A tryptophan on one strand of the target, a GNAT family acetyltransferase from Streptomycetaceae, lay in a site otherwise rich in arginines. The binder was a 116-residue nanobody, numbered here sequentially along its chain. Every structure and binding effect described below was computed, not measured.

Target sequence: MTRVVVERWQVLRTVRLRALADSPGAFGATWQGEQRQPEAFWRARAEQGCWFLAHDGGGHPVGVVAAVAAPSGEPAERQLDAMWVEPRWRGRGVGEALAGAVLAWAAEQGADRVSLTVVDGNDAARGLYLRLGFRPTGEREPRPRDPGRWRERMRVGLAGPGSGLAGARGR

Starting binder: QVQLQESGGGLVQPGGSLRLSCAASGDISGYYSMGWYRQSPGKQRELVATIRDDGSPSHVYSVKGRFTISRENAKNAWYLQMNSLKPEDTGVYYCHAEGELTPRSWGQGTQVTVSS

Here is the predicted structure of the unmutated complex.
Amino acid sequence: MTRVVVERWQVLRTVRLRALADSPGAFGATWQGEQRQPEAFWRARAEQGCWFLAHDGGGHPVGVVAAVAAPSGEPAERQLDAMWVEPRWRGRGVGEALAGAVLAWAAEQGADRVSLTVVDGNDAARGLYLRLGFRPTGEREPRPRDPGRWRERMRVGLAGPGSGLAGARGR
Amino acid sequence: QVQLQESGGGLVQPGGSLRLSCAASGDISGYYSMGWYRQSPGKQRELVATIRDDGSPSHVYSVKGRFTISRENAKNAWYLQMNSLKPEDTGVYYCHAEGELTPRSWGQGTQVTVSS
């Protein structure tokens, strides 16, 4: 796992565009919309969120995830966003490792919980997050991009020793 | 973070029309969806219509055929044309922008009242 620094905005752009081309239904943004963005946009993106990359044994990016401010605006909460794993690397623990990097970073920032949304019907992503201790919050909303489809908010606690959460007990 | 300002709300009789406008200040290039939500008294805020960065509109079923969202890129603005208004359309209408890494941006709301 590596964190993207602003000087590596081109690596971020390359991986992000691959994600949008591979899984256009999984994201709000489009390949066409992001492909035309200038360097300043990608540098700002690399600075605005905290991005993590997974690499193969040859140093090639095979997965990406972002950690961002939560919609609540509360400093104790962070949001996991933009998760993508290269298709041939799926089912090999890459998604778990990427999500783990977000959870570790959020804890280092003093957050006590991480949230995310999952589009209905994305059972693989939902299963991944359930295994990591995320649970549905009950909050559901139509996707703005496609209101006939819904998305569900999930959350996991990051409380320290004595909380009873997996991250706090001998993992 | 972009700032959003609504205008165009008001009082109208059933069957009437209103046009809501949303003006954005700042760079909206990172936003993939712009749109409108509404909140009726005693209810949760609900999605009404969206328009994507490529100009593709989407409307919820309850307003399809009556409301039309549109976008004017040169002005960083989007609009909601509301025709055939019904009392159940009464509420506070919020313009909205959603991007990948930015918190959702909301306007302060504009009141639409449909009353005979």

In the starting model, the binder's CDR3 laid Leu101 against that tryptophan, Trp51, and formed salt bridges to the target's Arg16, Glu141 and Arg151. CDR1 met the target's loop at Gly28 and Ala29, while CDR2 and the framework lay along its loop from Pro144 to Pro147. Each mutant was compared with the parent sequence, meaning the best design up to that point. All substitutions were in the binder.

## Mutant 1: D53E and E98Q

Asp53 in CDR2 grazed the target's Thr30, Gly33 and Arg36. Glu98 in CDR3 rested on Pro144 and formed the salt bridge to Arg151. Together, the substitutions were predicted to weaken binding, and the parent was kept. The mutant could not be placed reliably on the target. Removing the charge opposite Arg151 may have hurt, but the two effects were not separable.

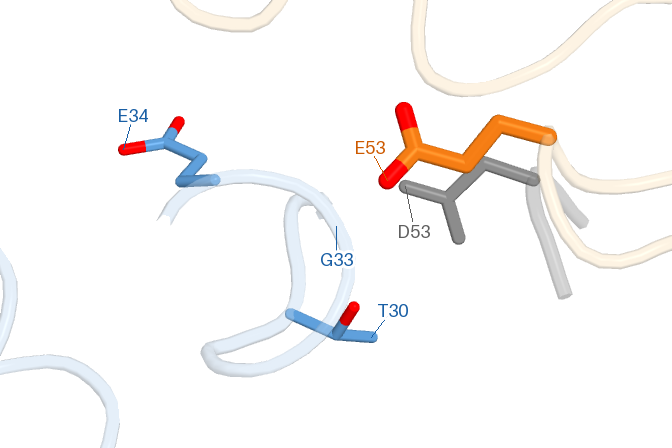
D53E near the target's Thr30, Gly33 and Glu34, with the old side chain gray, the new one orange and target residues blue. Throughout, dashed lines are the polar contacts of just the one model drawn; the description keeps to bonds found in a majority of the models.

## Mutant 2: T102L

Thr102 in CDR3 had no consistent contact with the target. Here leucine kept predicted binding about steady, and threonine stayed. Leu102 only brushed the target's Gln48, probably burying too little surface to matter.

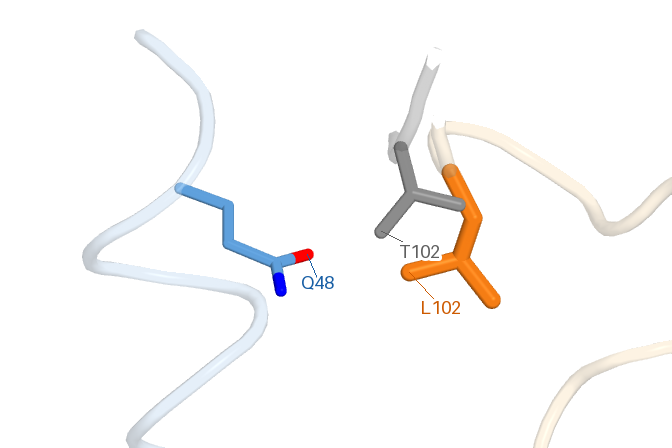
T102L beside the target's Gln48.

## Mutant 3: L101H

Leu101 in CDR3 sat against the target's Arg45, Trp51 and Val68. With histidine there, predicted affinity worsened sharply, and the mutant was dropped. No dependable binding pose emerged. A polar ring probably suited this largely hydrophobic pocket much less well than an aliphatic side chain.

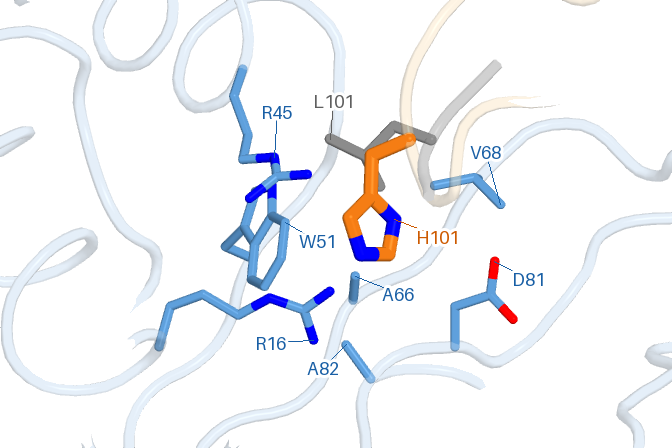
L101H among target residues including Arg45, Trp51, Val68 and Asp81.

## Mutant 4: E100I and R104D

In CDR3, Glu100 formed a salt bridge with the target's Arg16, close to the like-charged Asp81. Arg104 paired with Glu141, close to the like-charged Arg151. This variant was modelled as a far weaker binder than the parent and was discarded. Its position on the target was uncertain. Giving up both salt bridges may have outweighed any relief from repulsion, though neither substitution was tested alone.

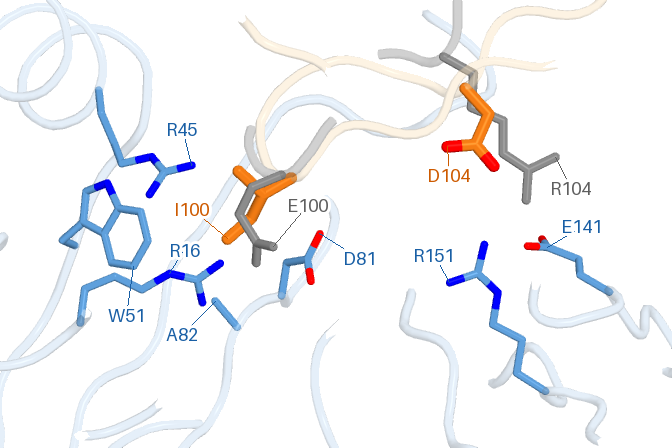
E100I and R104D with target residues including Arg16, Asp81, Glu141 and Arg151.

## Mutant 5: E98S and L101Q

Glu98 contacted the target's Pro144 and Arg151, and Leu101 occupied the Trp51 pocket. Predicted binding strength was far lower than the parent's, so neither substitution was retained. The model gave no trustworthy pose. A polar residue at 101 was a plausible cause, as with histidine, but the charge at 98 had been removed too.

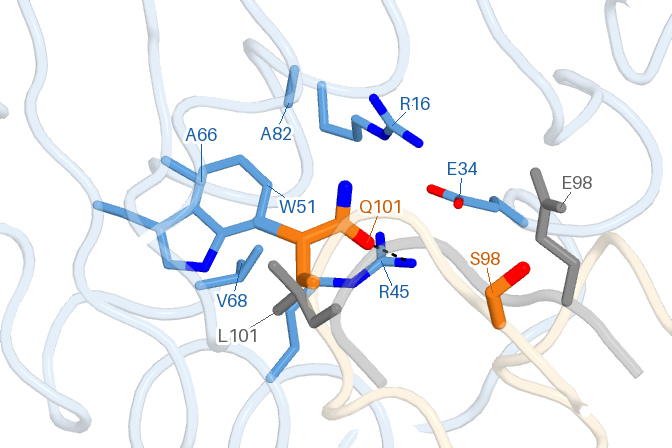
L101Q and E98S with target residues including Arg45, Trp51 and Val68.

## Mutant 6: Y32R and R52N

Tyr32 in CDR1 covered the target's Gly28 and Ala29. Arg52 in CDR2 lay against Arg145 despite their shared charge. Computed affinity went down, and the parent stood. The complex was too uncertain for its contacts to be read. Losing the flat aromatic ring or the long arginine contact could each have contributed.

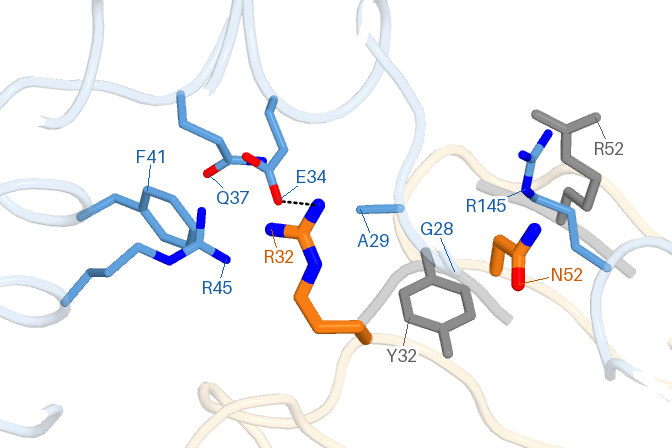
Y32R and R52N with target residues including Gly28, Ala29 and Arg145.

## Mutant 7: G30F

Gly30 in CDR1 made only slight contact with the target's Phe41. G30F was predicted to strengthen binding, and this mutant became the parent sequence. The new ring lay against Phe41, Ala44 and Gln48, along one face of a target helix. The binder's Asp53 also settled against the target's Ala29 and Thr30, hydrogen bonding to the latter's backbone. The gain probably came from covering helix surface that glycine had left open.

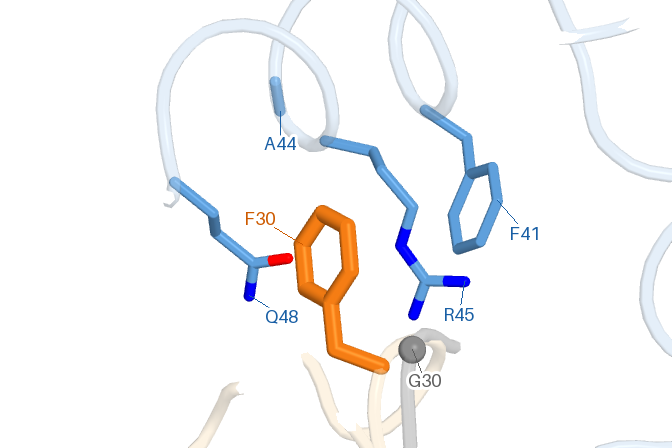
G30F beside the target's Phe41, Ala44, Arg45 and Gln48.

## Mutant 8: F30D

The binder's Phe30 spanned the target's Phe41, Ala44 and Gln48. Here aspartate lowered predicted binding, so phenylalanine stayed. Asp30 still touched Phe41 and gained a salt bridge to Arg45, but no longer reached Ala44 or Gln48. In CDR3, Glu98 left the target's Pro144, and hydrogen bonds from Glu100 to the Ala29 backbone and from Thr102 to Gln48 disappeared. The new ion pair apparently could not make up for these losses.

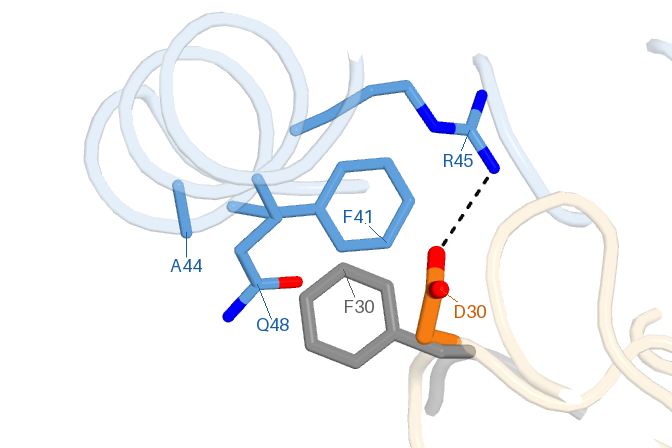
F30D beside the target's Phe41, Ala44, Arg45 and Gln48.

## Mutant 9: G55D and T102I

Gly55 in CDR2 had no regular partner on the target, while Thr102 in this parent hydrogen bonded to Gln48. Predicted affinity improved, and both substitutions were carried forward. Asp55 formed a salt bridge with the target's Arg36, and Ile102 traded the hydrogen bond for side-chain packing against Gln48. Either could have helped. Leucine at 102 had been neutral, but it was a different side chain in an earlier parent, so the credit remained undivided.

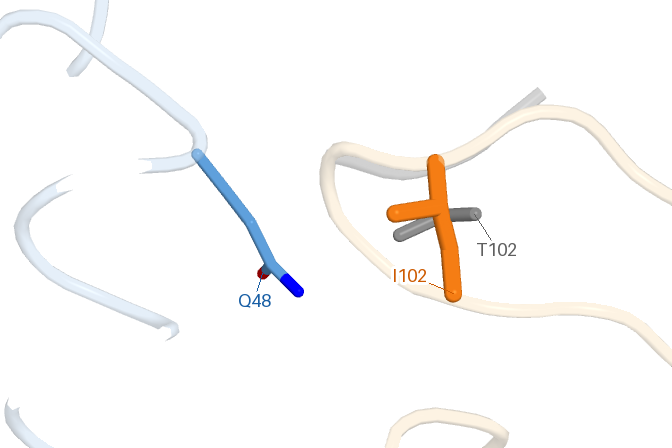
T102I beside the target's Gln48.

## Mutant 10: D54Y

Asp54 in CDR2 rested against the target's Thr30. The D54Y variant was predicted to be a much weaker binder than the parent and was set aside. Tyr54 contacted Gly33, Glu34 and Phe41 and hydrogen bonded to Glu34 and Arg45, but the whole binder shifted. CDR3 picked up contacts, while Asp53 lost the target's Ala29 and the binder's His96 lost Pro144. The ring seemed to fit only by disturbing the existing arrangement.

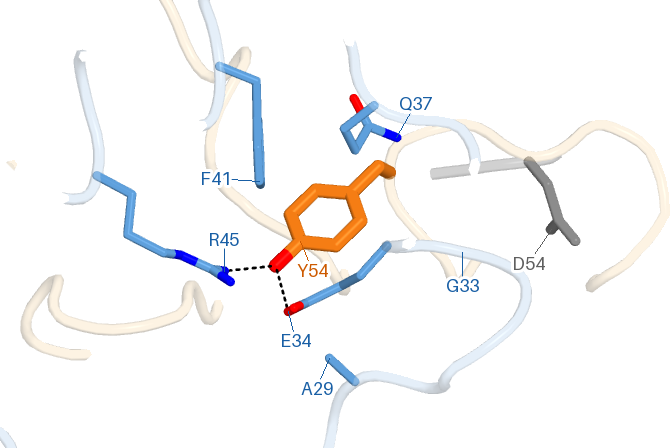
D54Y, with the old binder laid onto the new pose, near target residues including Gly33, Glu34, Phe41 and Arg45.

## Mutant 11: F30L

Phe30 in CDR1 still covered the target's Phe41, Ala44 and Gln48. Modelled binding strength was lower with leucine, and the parent was retained. Leu30 reached only Phe41, although Glu100 gained packing against the target's Arg16. Hydrophobicity alone seemed insufficient without the breadth of the ring.

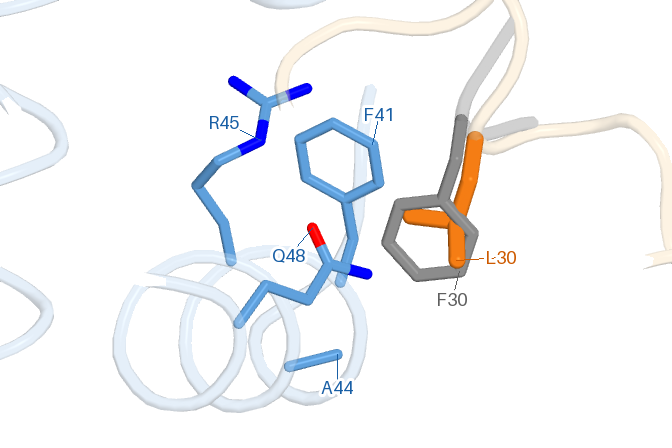
F30L beside the target's Phe41, Ala44, Arg45 and Gln48.

## Mutant 12: E98F

Glu98 leaned on the target's Pro144 and paired with Arg151. Computed affinity dropped with phenylalanine, which was not kept. Phe98 preserved the proline contact but not the salt bridge, and the binder's His96 came away from Pro144. This single substitution suggested that the charge mattered, in line with both double mutants that had removed it.

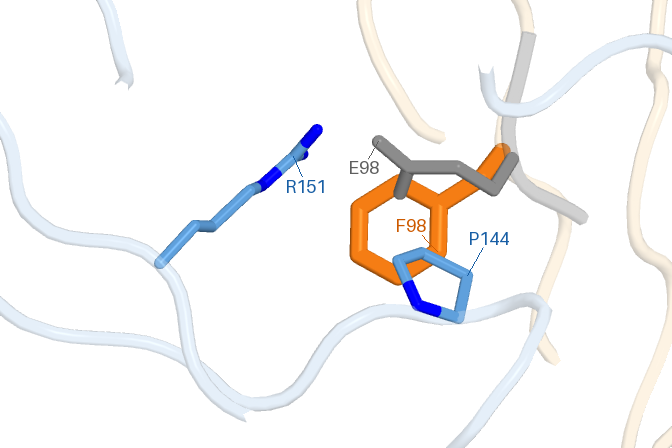
E98F beside the target's Pro144 and Arg151.

## Mutant 13: D54P

Asp54 touched the target's Thr30, next to the binder's Asp53. D54P was predicted to weaken binding greatly, and aspartate stayed. Pro54 made no lasting contact. Asp53 lost its packing against Ala29 and its hydrogen bonds to Thr30, despite gains elsewhere at the target's Pro144 and Arg16. Proline restricts the backbone and, like tyrosine, probably unsettled the way this CDR2 turn presented Asp53.

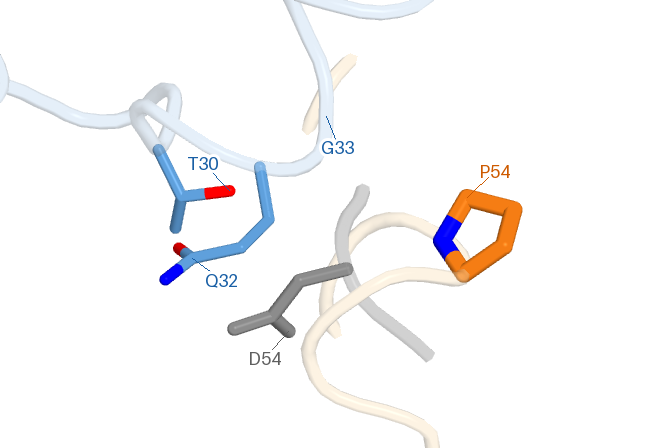
D54P near the target's Thr30, Gln32 and Gly33.

## Mutant 14: F30V

The ring of Phe30 lay along the target's helix from Phe41 to Gln48. Here valine lowered predicted binding steeply and was rejected. Val30 touched only Phe41, as leucine had, so the contacts did not explain the larger penalty. Its shorter, beta-branched side chain may have fitted the loop less well.

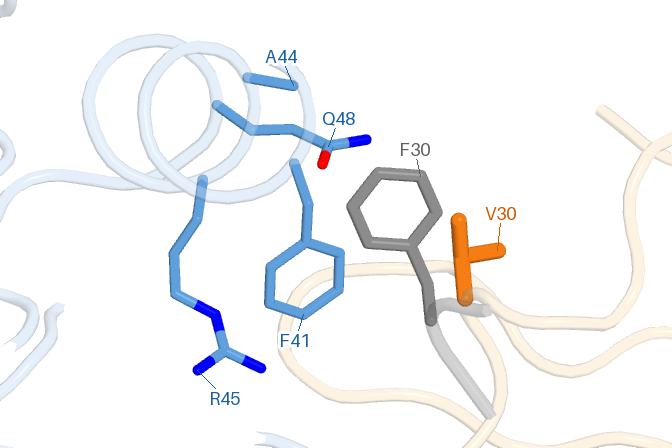
F30V beside the target's Phe41, Ala44, Arg45 and Gln48.

## Mutant 15: M34L

Met34 in CDR1 made no persistent contact with the target. With leucine, predicted affinity improved, and the mutant became the parent sequence. Leu34 also stayed clear of the target, and the binder's His96 lost its contact with Pro144, so the interface did not account for the gain. This position usually points into a nanobody's core, where leucine might have supported the loops differently.

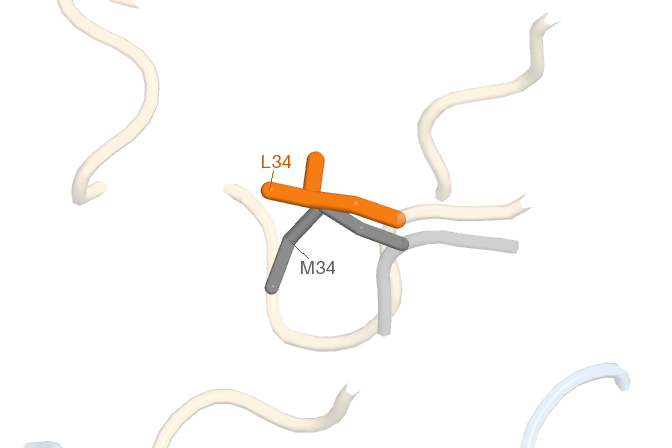
M34L, with no target residue close enough to be drawn.

## Mutant 16: G99S

Gly99 in CDR3 had no stable contact with the target. The G99S variant was about the same as the parent in predicted binding, and glycine was kept. Ser99 found no partner either, and the binder's Asp53 drew near the like-charged Glu34 of the target. A small side chain appeared to be tolerated without adding anything.

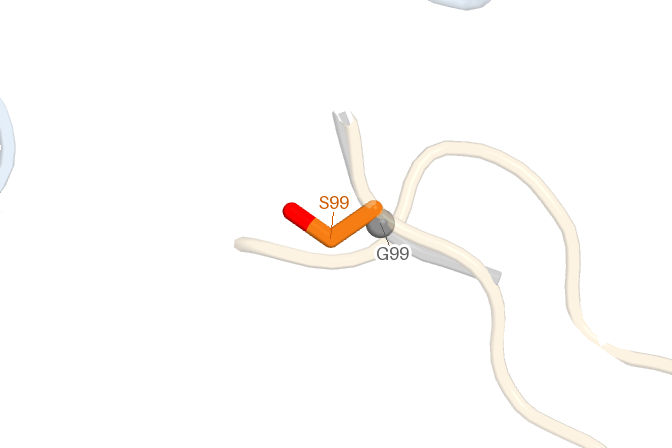
G99S, with no target residue near enough to be shown.

## Mutant 17: L101K

In this parent, Leu101 nestled against the target's Arg45, Trp51, Val68 and Asp81. Expected binding strength was far lower with lysine, and the parent remained. Lys101 kept contact with Arg45, Trp51 and Val68 and hydrogen bonded to the Arg45 backbone, but brought a positive charge beside that arginine. Phe30 and Ile102 both lost the target's Gln48, while Glu100 gained a salt bridge to Arg45. As with histidine and glutamine, a polar group seemed ill suited to the pocket.

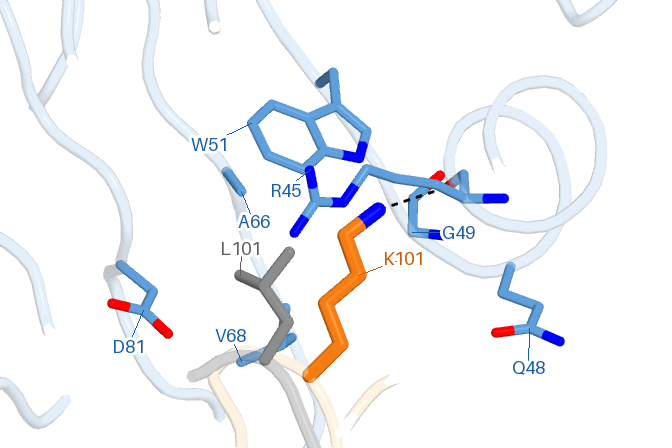
L101K among target residues including Arg45, Gln48, Trp51, Val68 and Asp81.

## The final design

The best design was mutant 15, carrying G30F, M34L, G55D and T102I. It was predicted to bind far better than the starting nanobody, and its interface was modelled with confidence.

Final binder: QVQLQESGGGLVQPGGSLRLSCAASGDISFYYSLGWYRQSPGKQRELVATIRDDDSPSHVYSVKGRFTISRENAKNAWYLQMNSLKPEDTGVYYCHAEGELIPRSWGQGTQVTVSS

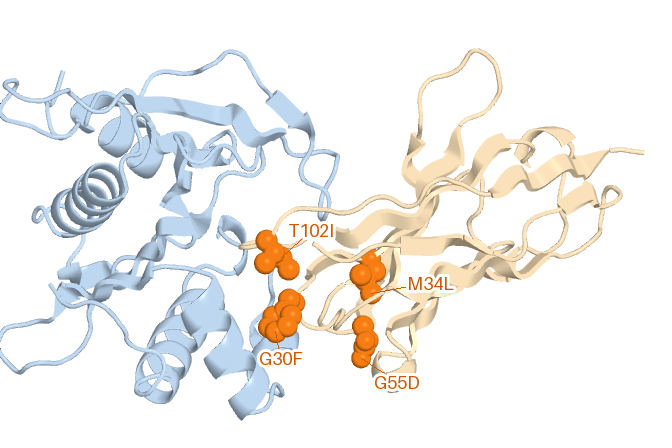
The whole final complex, with the target pale blue, the binder pale orange and side chains that differ from the start as orange spheres.

## What the predictions favored

The predictions favored two hydrophobic anchors on the binder: leucine at 101, in the target's Trp51 and Val68 pocket, and phenylalanine at 30, across Phe41, Ala44 and Gln48. Polar or charged residues at 101 fared badly, as did smaller side chains in place of Phe30.

Around these anchors, the models favored charges complementary to the target, most clearly Glu98 opposite Arg151. Glu100 opposite Arg16 and Arg104 opposite Glu141 were supported only jointly, as were Asp55 opposite Arg36 and Ile102 against Gln48. The same held for Tyr32 over Gly28 and Ala29 and Arg52 along Arg145. Leucine was preferred to methionine at 34, away from the interface.

In CDR2, the predictions favored keeping Asp53 and Asp54 against the target's Thr30, and avoiding a bulky ring or proline at 54. A new salt bridge or hydrogen bond did not rescue substitutions that disturbed the packing already in place.